Side-chain substitutions in a minibinder against a MarR family regulator

The site considered here, on a MarR family transcriptional regulator from Selenomonas, poses a problem of mixed chemistry. Its helices display aromatic and aliphatic side chains among charged and polar ones, so a binder must cover nonpolar surface while leaving polar groups with either water or a partner.

Target sequence: MDNLQVARCFSILDGRSRSYVLEACRPLQLTYSEYVLLLRLFDCEGASQEDLSRALQTDKSAVARTLKLLEQKGFICREKDAEDRRIKRIRLTEYGRMQHPFLLSVMNSWVNYLIDTLSPQDVSCVERNFRILAERSSKADFRELIGKTAR

Starting minibinder, 66 residues: VTEEELEKMTLEELVEEFQKYSPELKEKIKKSGSDSEEIKKIKEQQSLIFKVYFKKLMEEEAEKNQ

In silico complex, binder last:
Amino acid sequence: MDNLQVARCFSILDGRSRSYVLEACRPLQLTYSEYVLLLRLFDCEGASQEDLSRALQTDKSAVARTLKLLEQKGFICREKDAEDRRIKRIRLTEYGRMQHPFLLSVMNSWVNYLIDTLSPQDVSCVERNFRILAERSSKADFRELIGKTAR
Amino acid sequence: VTEEELEKMTLEELVEEFQKYSPELKEKIKKSGSDSEEIKKIKEQQSLIFKVYFKKLMEEEAEKNQ
């Protein structure tokens, strides 16, 4: 296996996906960060800002800026938690919910284009293994990894 | 606006046409909720515009990569 080529493929996929989303979402006036966060909220309404930072593997300041922009654009609102008013819970507005079909269309068109030439068996393999790799990356201890590779 | 008229628009014009409805949609949701006939018509227009935008965007990207 060629690790360098695998790493280059990840880089190309990330960069091209970001460029695609930016172009496809121009009618909605969403950046890539806004698009990703907004899609995640359909699966976890009521999440706190900290929950979203963990789920997206993105620092709290970046999440806060993205939420502010989405709130200004009318996609989300923030509510204080009933039991701990220091916690803000994030919800979709009705306008935000109505954008869901457009957000799915952007995602589905890109993913379907990428897998279009693959067999159904290969598609299932890609889906399974991308999930495995994503989960392992989320659990990685960078310090421990750096120590091993320095040996 | 008809599909024929939309297909004559540039990508930039289609973006502007889509966004033209967004403030009205937000305002009508506040006044009447998400189920009014006027909201349904706006959603149908935006869906049509988005469909044409996507088709044209994909055609232009394919031409660049040829």

The binder meets the site mainly through its second and third helices. Each trial makes one substitution in the working design, the best binder so far, which is initially the starting sequence. All structures and outcomes described are predictions from a structural model, plausible but untested by experiment.

1. The first trial changes leucine 25 to glutamate in helix 2, where the leucine rests against the target's Tyr95 and Met98. Predicted affinity diminishes relative to the working design. Glu25 keeps Tyr95 and hydrogen-bonds to the target's Gln99, but Met98 loses contact with this position and with the binder's Ile29 and Ile39. The new bond probably fails to repay the disturbed nonpolar packing.

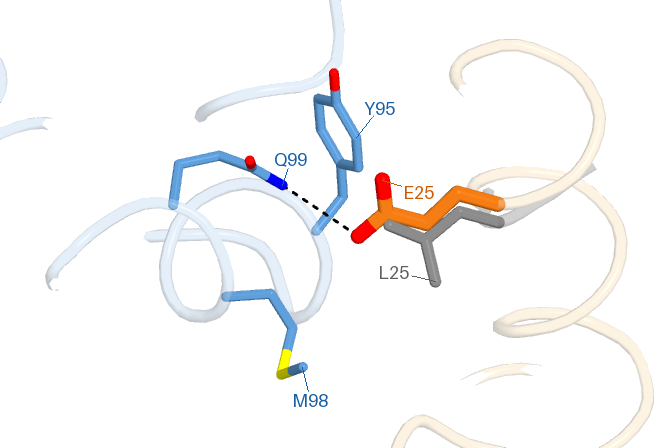
Leucine 25 to glutamate, with the old side chain in gray, the new one in orange and the target's Tyr95, Met98 and Gln99 in blue. In every panel, a dashed line is a polar contact in that particular model; only those that persist from model to model count as bonds in the text.

2. In helix 3, glutamine 46 to isoleucine replaces a residue that only grazes the target's Phe102. The variant's computed affinity is far lower than that of the working design. Ile46 makes no lasting target contact, and the binder's Phe18 loses Phe102 while its Gln19 loses the target's Arg26 and Gln29. A nonpolar, β-branched side chain here may alter how the binder's helices sit together.

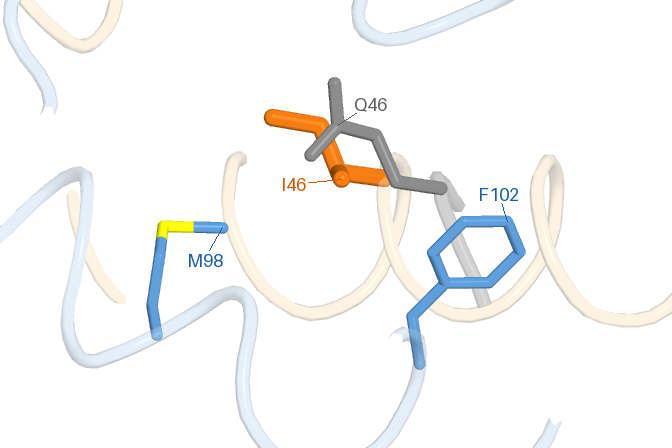
Glutamine 46 to isoleucine, with the target's Met98 and Phe102.

3. Phenylalanine 50 to tyrosine adds a hydroxyl to a helix 3 ring lying against the target's Pro27, Phe102 and Val106. The expected affinity trails that of the working design. Tyr50 hydrogen-bonds to the backbone of the target's Ala24 but gives up Val106, and neighbouring binder rings lose contacts too. Accommodating a polar group seems to compromise the fit of this hydrophobic cluster.

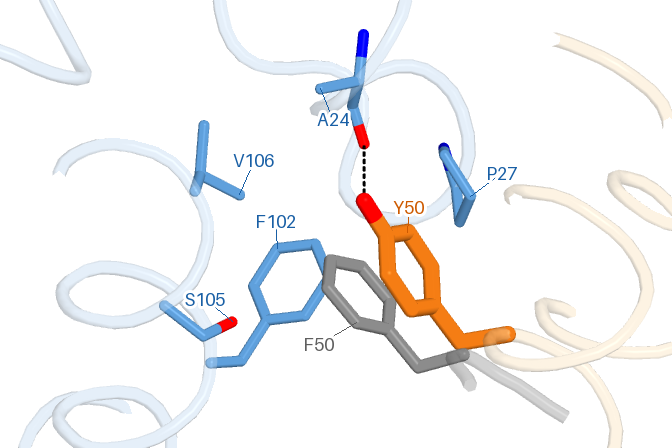
Phenylalanine 50 to tyrosine, with the target's Ala24, Pro27, Phe102 and Val106.

4. Phenylalanine 18 to alanine removes a helix 2 ring that covers the target's Pro27, Leu28 and Phe102. Modelled affinity falls sharply from that of the working design. Ala18 reaches only Pro27, and the binder's Gln19 loses its hydrogen bond to the target backbone. A methyl group presumably leaves much of the ring's space unfilled.

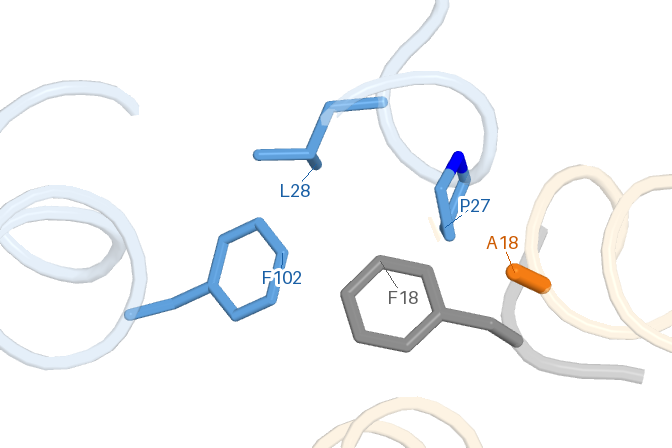
Phenylalanine 18 to alanine, with the target's Pro27, Leu28 and Phe102.

5. Late in helix 3, leucine 57 to phenylalanine enlarges a residue touching the target's Glu23 and Ala24. Compared with the working design, the variant has lower predicted affinity. Phe57 keeps both and adds the target's Tyr20, but the binder's Met58 loses Tyr20 and its Phe54 loses the target's Ser105. The ring may gain its contact at its neighbours' expense.

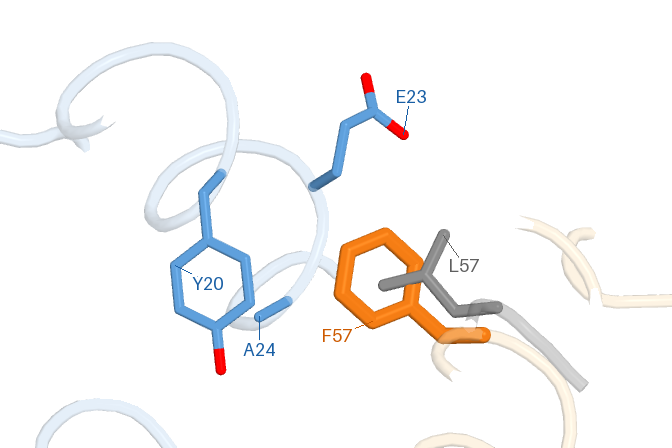
Leucine 57 to phenylalanine, with the target's Tyr20, Glu23 and Ala24.

6. Methionine 58 to tyrosine alters the adjacent residue, which leans on the target's Tyr20. The resulting affinity is computed to trail that of the working design. Tyr58 finds no stable partner, and the binder's Phe54 and Leu57 lose some of their packing. A rigid ring probably cannot follow the surface as flexible methionine does.

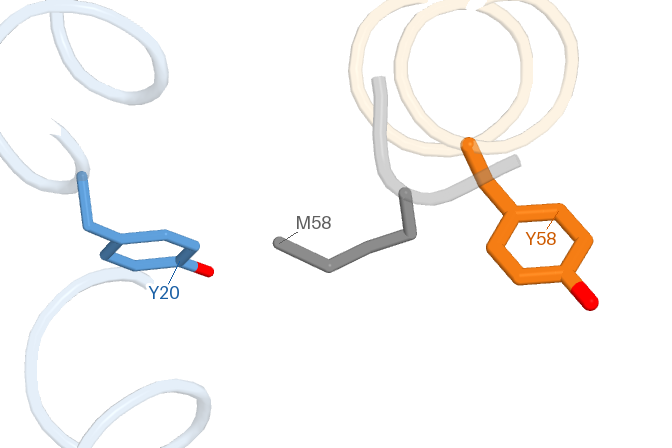
Methionine 58 to tyrosine, with the target's Tyr20.

7. Leucine 25 to phenylalanine places a ring at the helix 2 contact with the target's Tyr95 and Met98. Predicted affinity is greatly diminished against the working design. Phe25 keeps both partners, yet the binder's Phe18 loses the target's Phe102, and its Ile39 loses Met98. Extra bulk may disturb a fit suited to leucine, although the contacts hardly explain so large a loss.

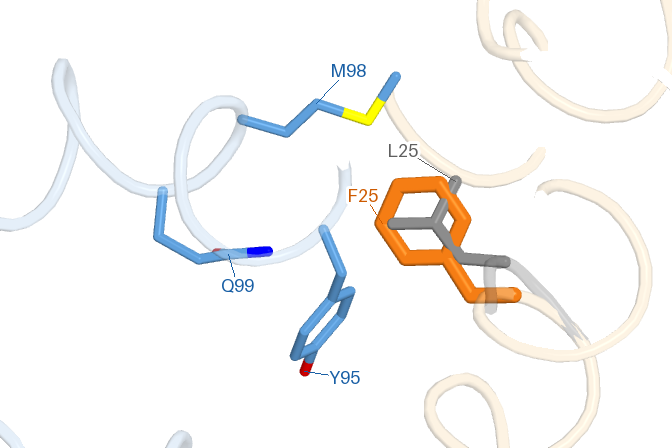
Leucine 25 to phenylalanine, with the target's Tyr95, Met98 and Gln99.

8. Leucine 57 to valine shortens the helix 3 side chain that meets the target's Glu23 and Ala24. This variant's modelled affinity is lower than the working design's. Val57 retains only Glu23, although the binder's Phe54 picks up the target's Tyr20. Taken with the phenylalanine result, this suggests that leucine offers enough reach without crowding.

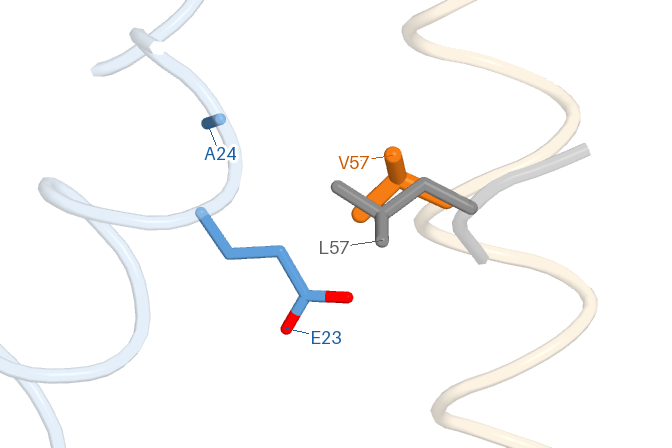
Leucine 57 to valine, with the target's Glu23 and Ala24.

9. In the loop between helices 2 and 3, serine 34 to asparagine replaces a residue that touches and hydrogen-bonds to the target's Glu94. The expected affinity falls short of the working design's. Asn34 merely brushes the target's Glu94 and Met98, and the binder's Ile39 loses Met98. The longer amide apparently cannot reproduce the hydroxyl's bonding geometry.

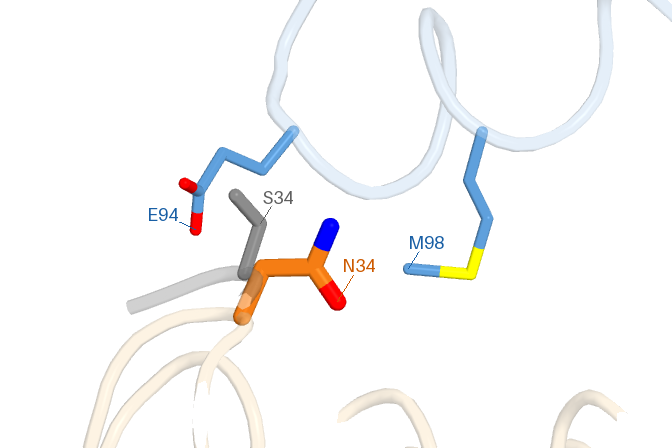
Serine 34 to asparagine, with the target's Glu94 and Met98.

10. Phenylalanine 18 to tyrosine gives a polar tip to the helix 2 ring beside the target's Pro27, Leu28 and Phe102. Computed affinity declines relative to the working design. Tyr18 holds Pro27 and Leu28 but loses Phe102, and the binder's Phe50 loses Pro27. The penalty is milder than with alanine, suggesting that the ring remains useful while the hydroxyl fits poorly.

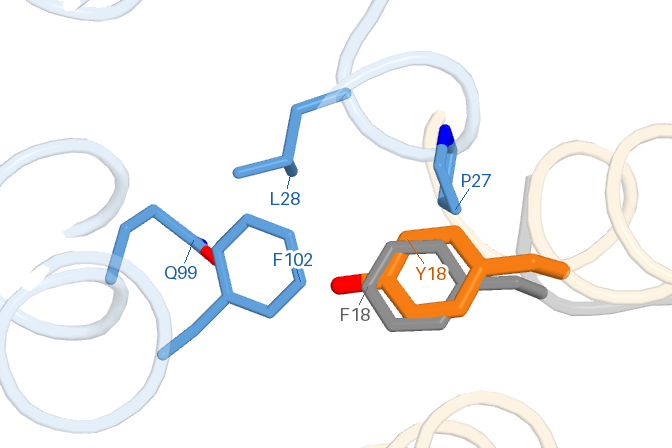
Phenylalanine 18 to tyrosine, with the target's Pro27, Leu28, Gln99 and Phe102.

11. Glutamine 46 to valine puts a smaller residue at the helix 3 position that skims the target's Phe102. Predicted affinity is far lower than for the working design. The complex has no reliable modelled arrangement, so new contacts cannot be assigned. Valine shares isoleucine's β-branching and lack of polarity, which suggests that glutamine supports the binder's own helical structure.

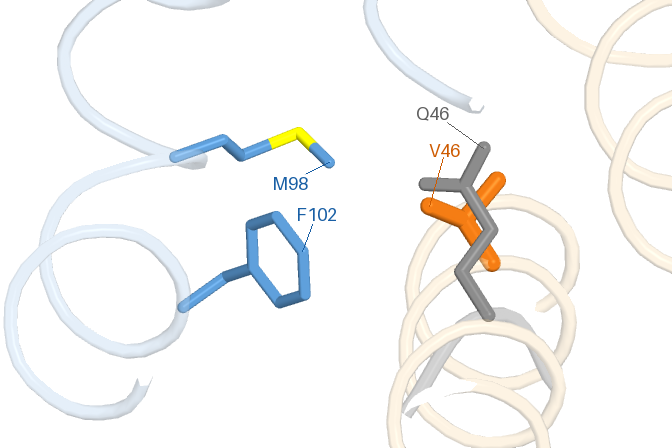
Glutamine 46 to valine, with the target's Met98 and Phe102.

12. Glutamine 19 to aspartate changes a helix 2 residue that hydrogen-bonds to the backbone of the target's Arg26 and lies against its Gln29. The modelled affinity trails the working design's by a wide margin. Asp19 keeps only a glancing contact with Gln29. Being shorter and lacking a hydrogen-bond donor, aspartate probably cannot engage the backbone as the amide does.

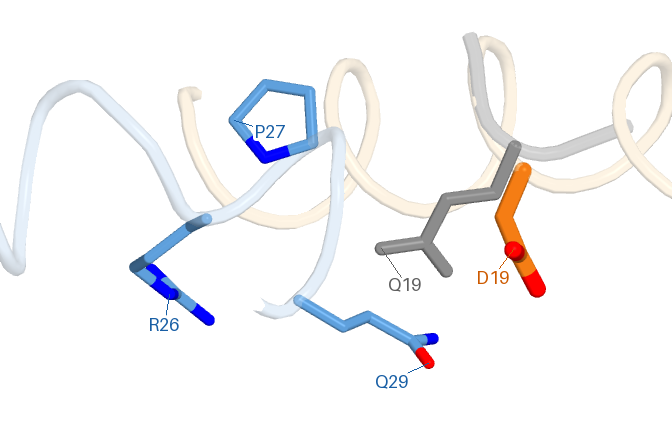
Glutamine 19 to aspartate, with the target's Arg26, Pro27 and Gln29.

13. Glutamate 12 to tryptophan replaces the helix 2 residue that forms a salt bridge with the target's Arg26. Expected affinity is reduced from that of the working design. Trp12 settles on no target residue, and the binder's Met58 loses the target's Tyr20. The likely cost is an ion pair given up with no packing in return.

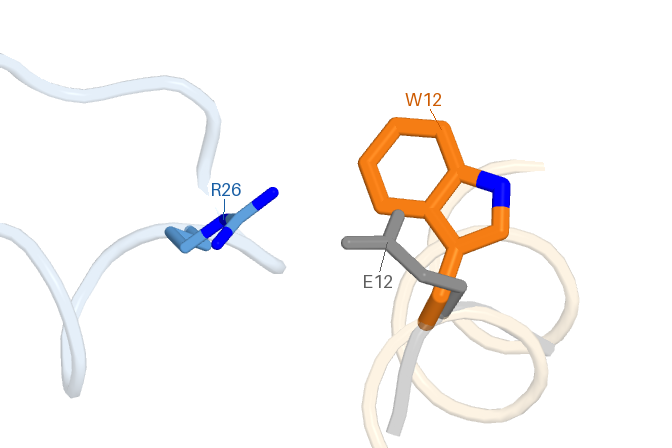
Glutamate 12 to tryptophan, with the target's Arg26.

14. Phenylalanine 50 to histidine brings a smaller, polar ring to the helix 3 contact with the target's Pro27, Phe102 and Val106. The variant's computed affinity is lower than the working design's. His50 keeps Phe102 and hydrogen-bonds to the target's Ser105, but loses Pro27 and Val106. As with tyrosine, a hydrogen bond seems a poor exchange for nonpolar coverage here.

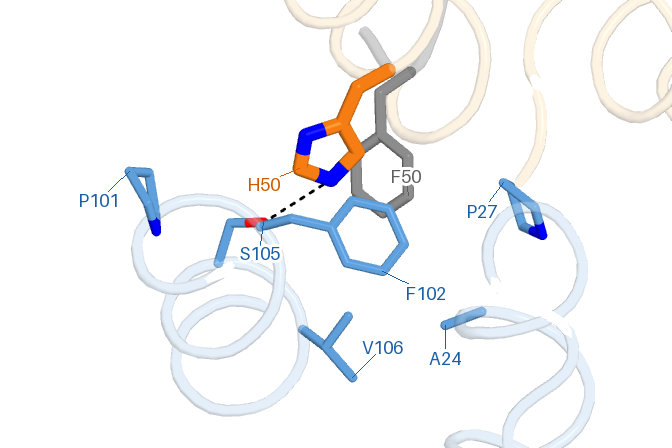
Phenylalanine 50 to histidine, with the target's Pro27, Phe102, Ser105 and Val106.

15. Glutamate 12 to aspartate shortens the helix 2 acid paired with the target's Arg26. The predicted affinity roughly equals that of the working design, which remains the starting sequence. Asp12 preserves the salt bridge, suggesting that charge matters more than length at this position.

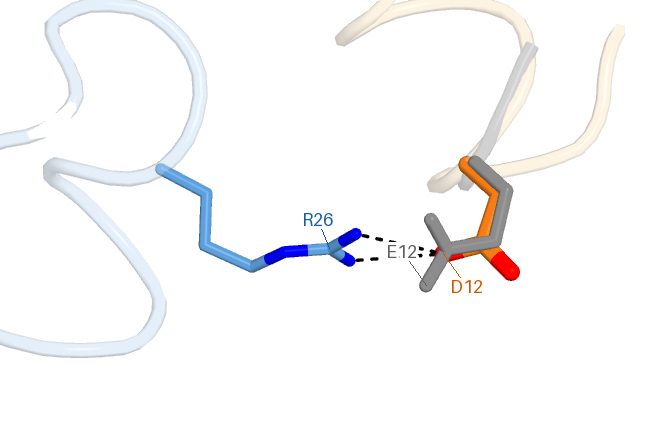
Glutamate 12 to aspartate, with the target's Arg26.

16. Lysine 43 to tyrosine replaces a helix 3 side chain lying along the target's Met98. Modelled affinity improves over the working design, and the substitution is carried forward. Tyr43 still touches Met98, hydrogen-bonds to its backbone and reaches the target's Phe102, which the binder's Ser47 now also meets. Tyrosine probably suits this spot because its ring extends the nonpolar packing while its hydroxyl finds a partner.

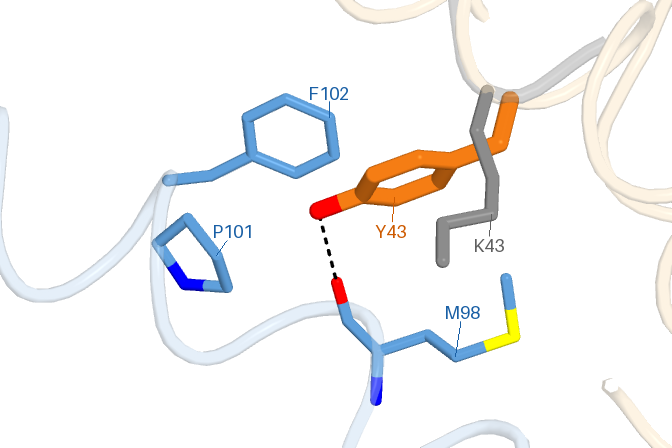
Lysine 43 to tyrosine, with the target's Met98, Pro101 and Phe102.

17. Glutamate 12 to aspartate recurs, now alongside Tyr43, again shortening the partner of the target's Arg26. Computed affinity stays at about the level of the working design, which keeps its glutamate. Asp12 once more forms the salt bridge, perhaps because the flexible arginine can adjust to either acid.

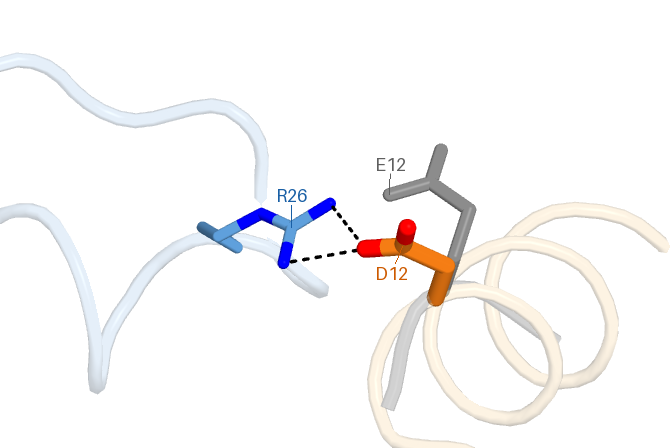
Glutamate 12 to aspartate, with the target's Arg26.

18. Phenylalanine 54 to leucine replaces a helix 3 ring that, in the working design, touches the target's Tyr20, Ala24, Val106 and Ser109. The variant's predicted affinity is higher, and it becomes the working design. Leu54 contacts the target's Ala24 and Ser105, and the binder's Met58 gains the target's Tyr113, while the binder's Ser47 loses the target's Phe102. The smaller side chain may let the helix seat more comfortably, though the contacts alone do not establish why.

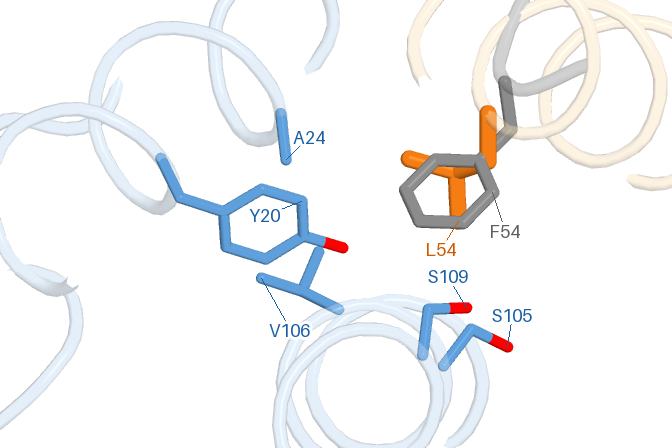
Phenylalanine 54 to leucine, with the target's Tyr20, Ala24, Ser105, Val106 and Ser109.

The best design overall combines lysine 43 to tyrosine with phenylalanine 54 to leucine. Its interface is modelled with confidence, and its predicted affinity is far above that of the starting design.

Final sequence: VTEEELEKMTLEELVEEFQKYSPELKEKIKKSGSDSEEIKKIYEQQSLIFKVYLKKLMEEEAEKNQ

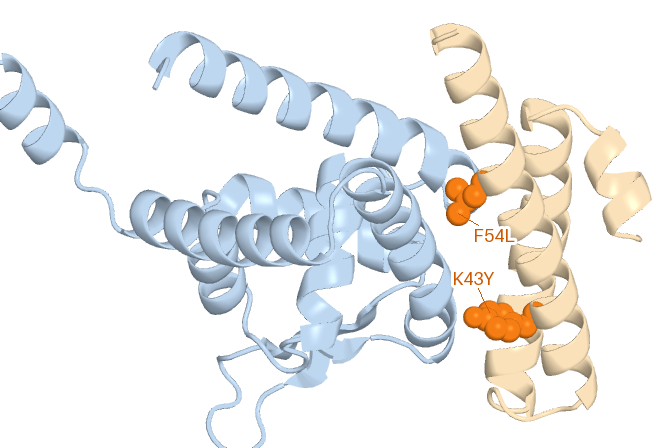
The final complex, with the target in pale blue, the binder in pale orange and the side chains that differ from the start as orange spheres.

The predictions favor a binder that covers the target's Pro27, Leu28, Phe102 and Val106 with phenylalanines at positions 18 and 50. On one flank, the binder's Leu25, Ile29 and Ile39 supply aliphatic packing around the target's Tyr95 and Met98, and a tyrosine at 43 spans Met98 and Phe102 while bonding to the backbone. On the other, leucines at 54 and 57 and a flexible methionine at 58 suit the surface around the target's Tyr20 and Ala24.

Among polar binder positions, the predictions favor either acid at 12 for the target's Arg26, and glutamine at 19 for that residue's backbone. They also prefer serine to asparagine at 34, although its bond to the target's Glu94 is absent from the final model. The changes to avoid are polar rings at 18 and 50, loss of the ring at 18, aromatic bulk at 12, 25, 57 or 58, acids at 19 or 25, and shortening to valine at 57. Nonpolar β-branched residues are strongly disfavored at 46, where glutamine appears to matter despite scarcely meeting the target.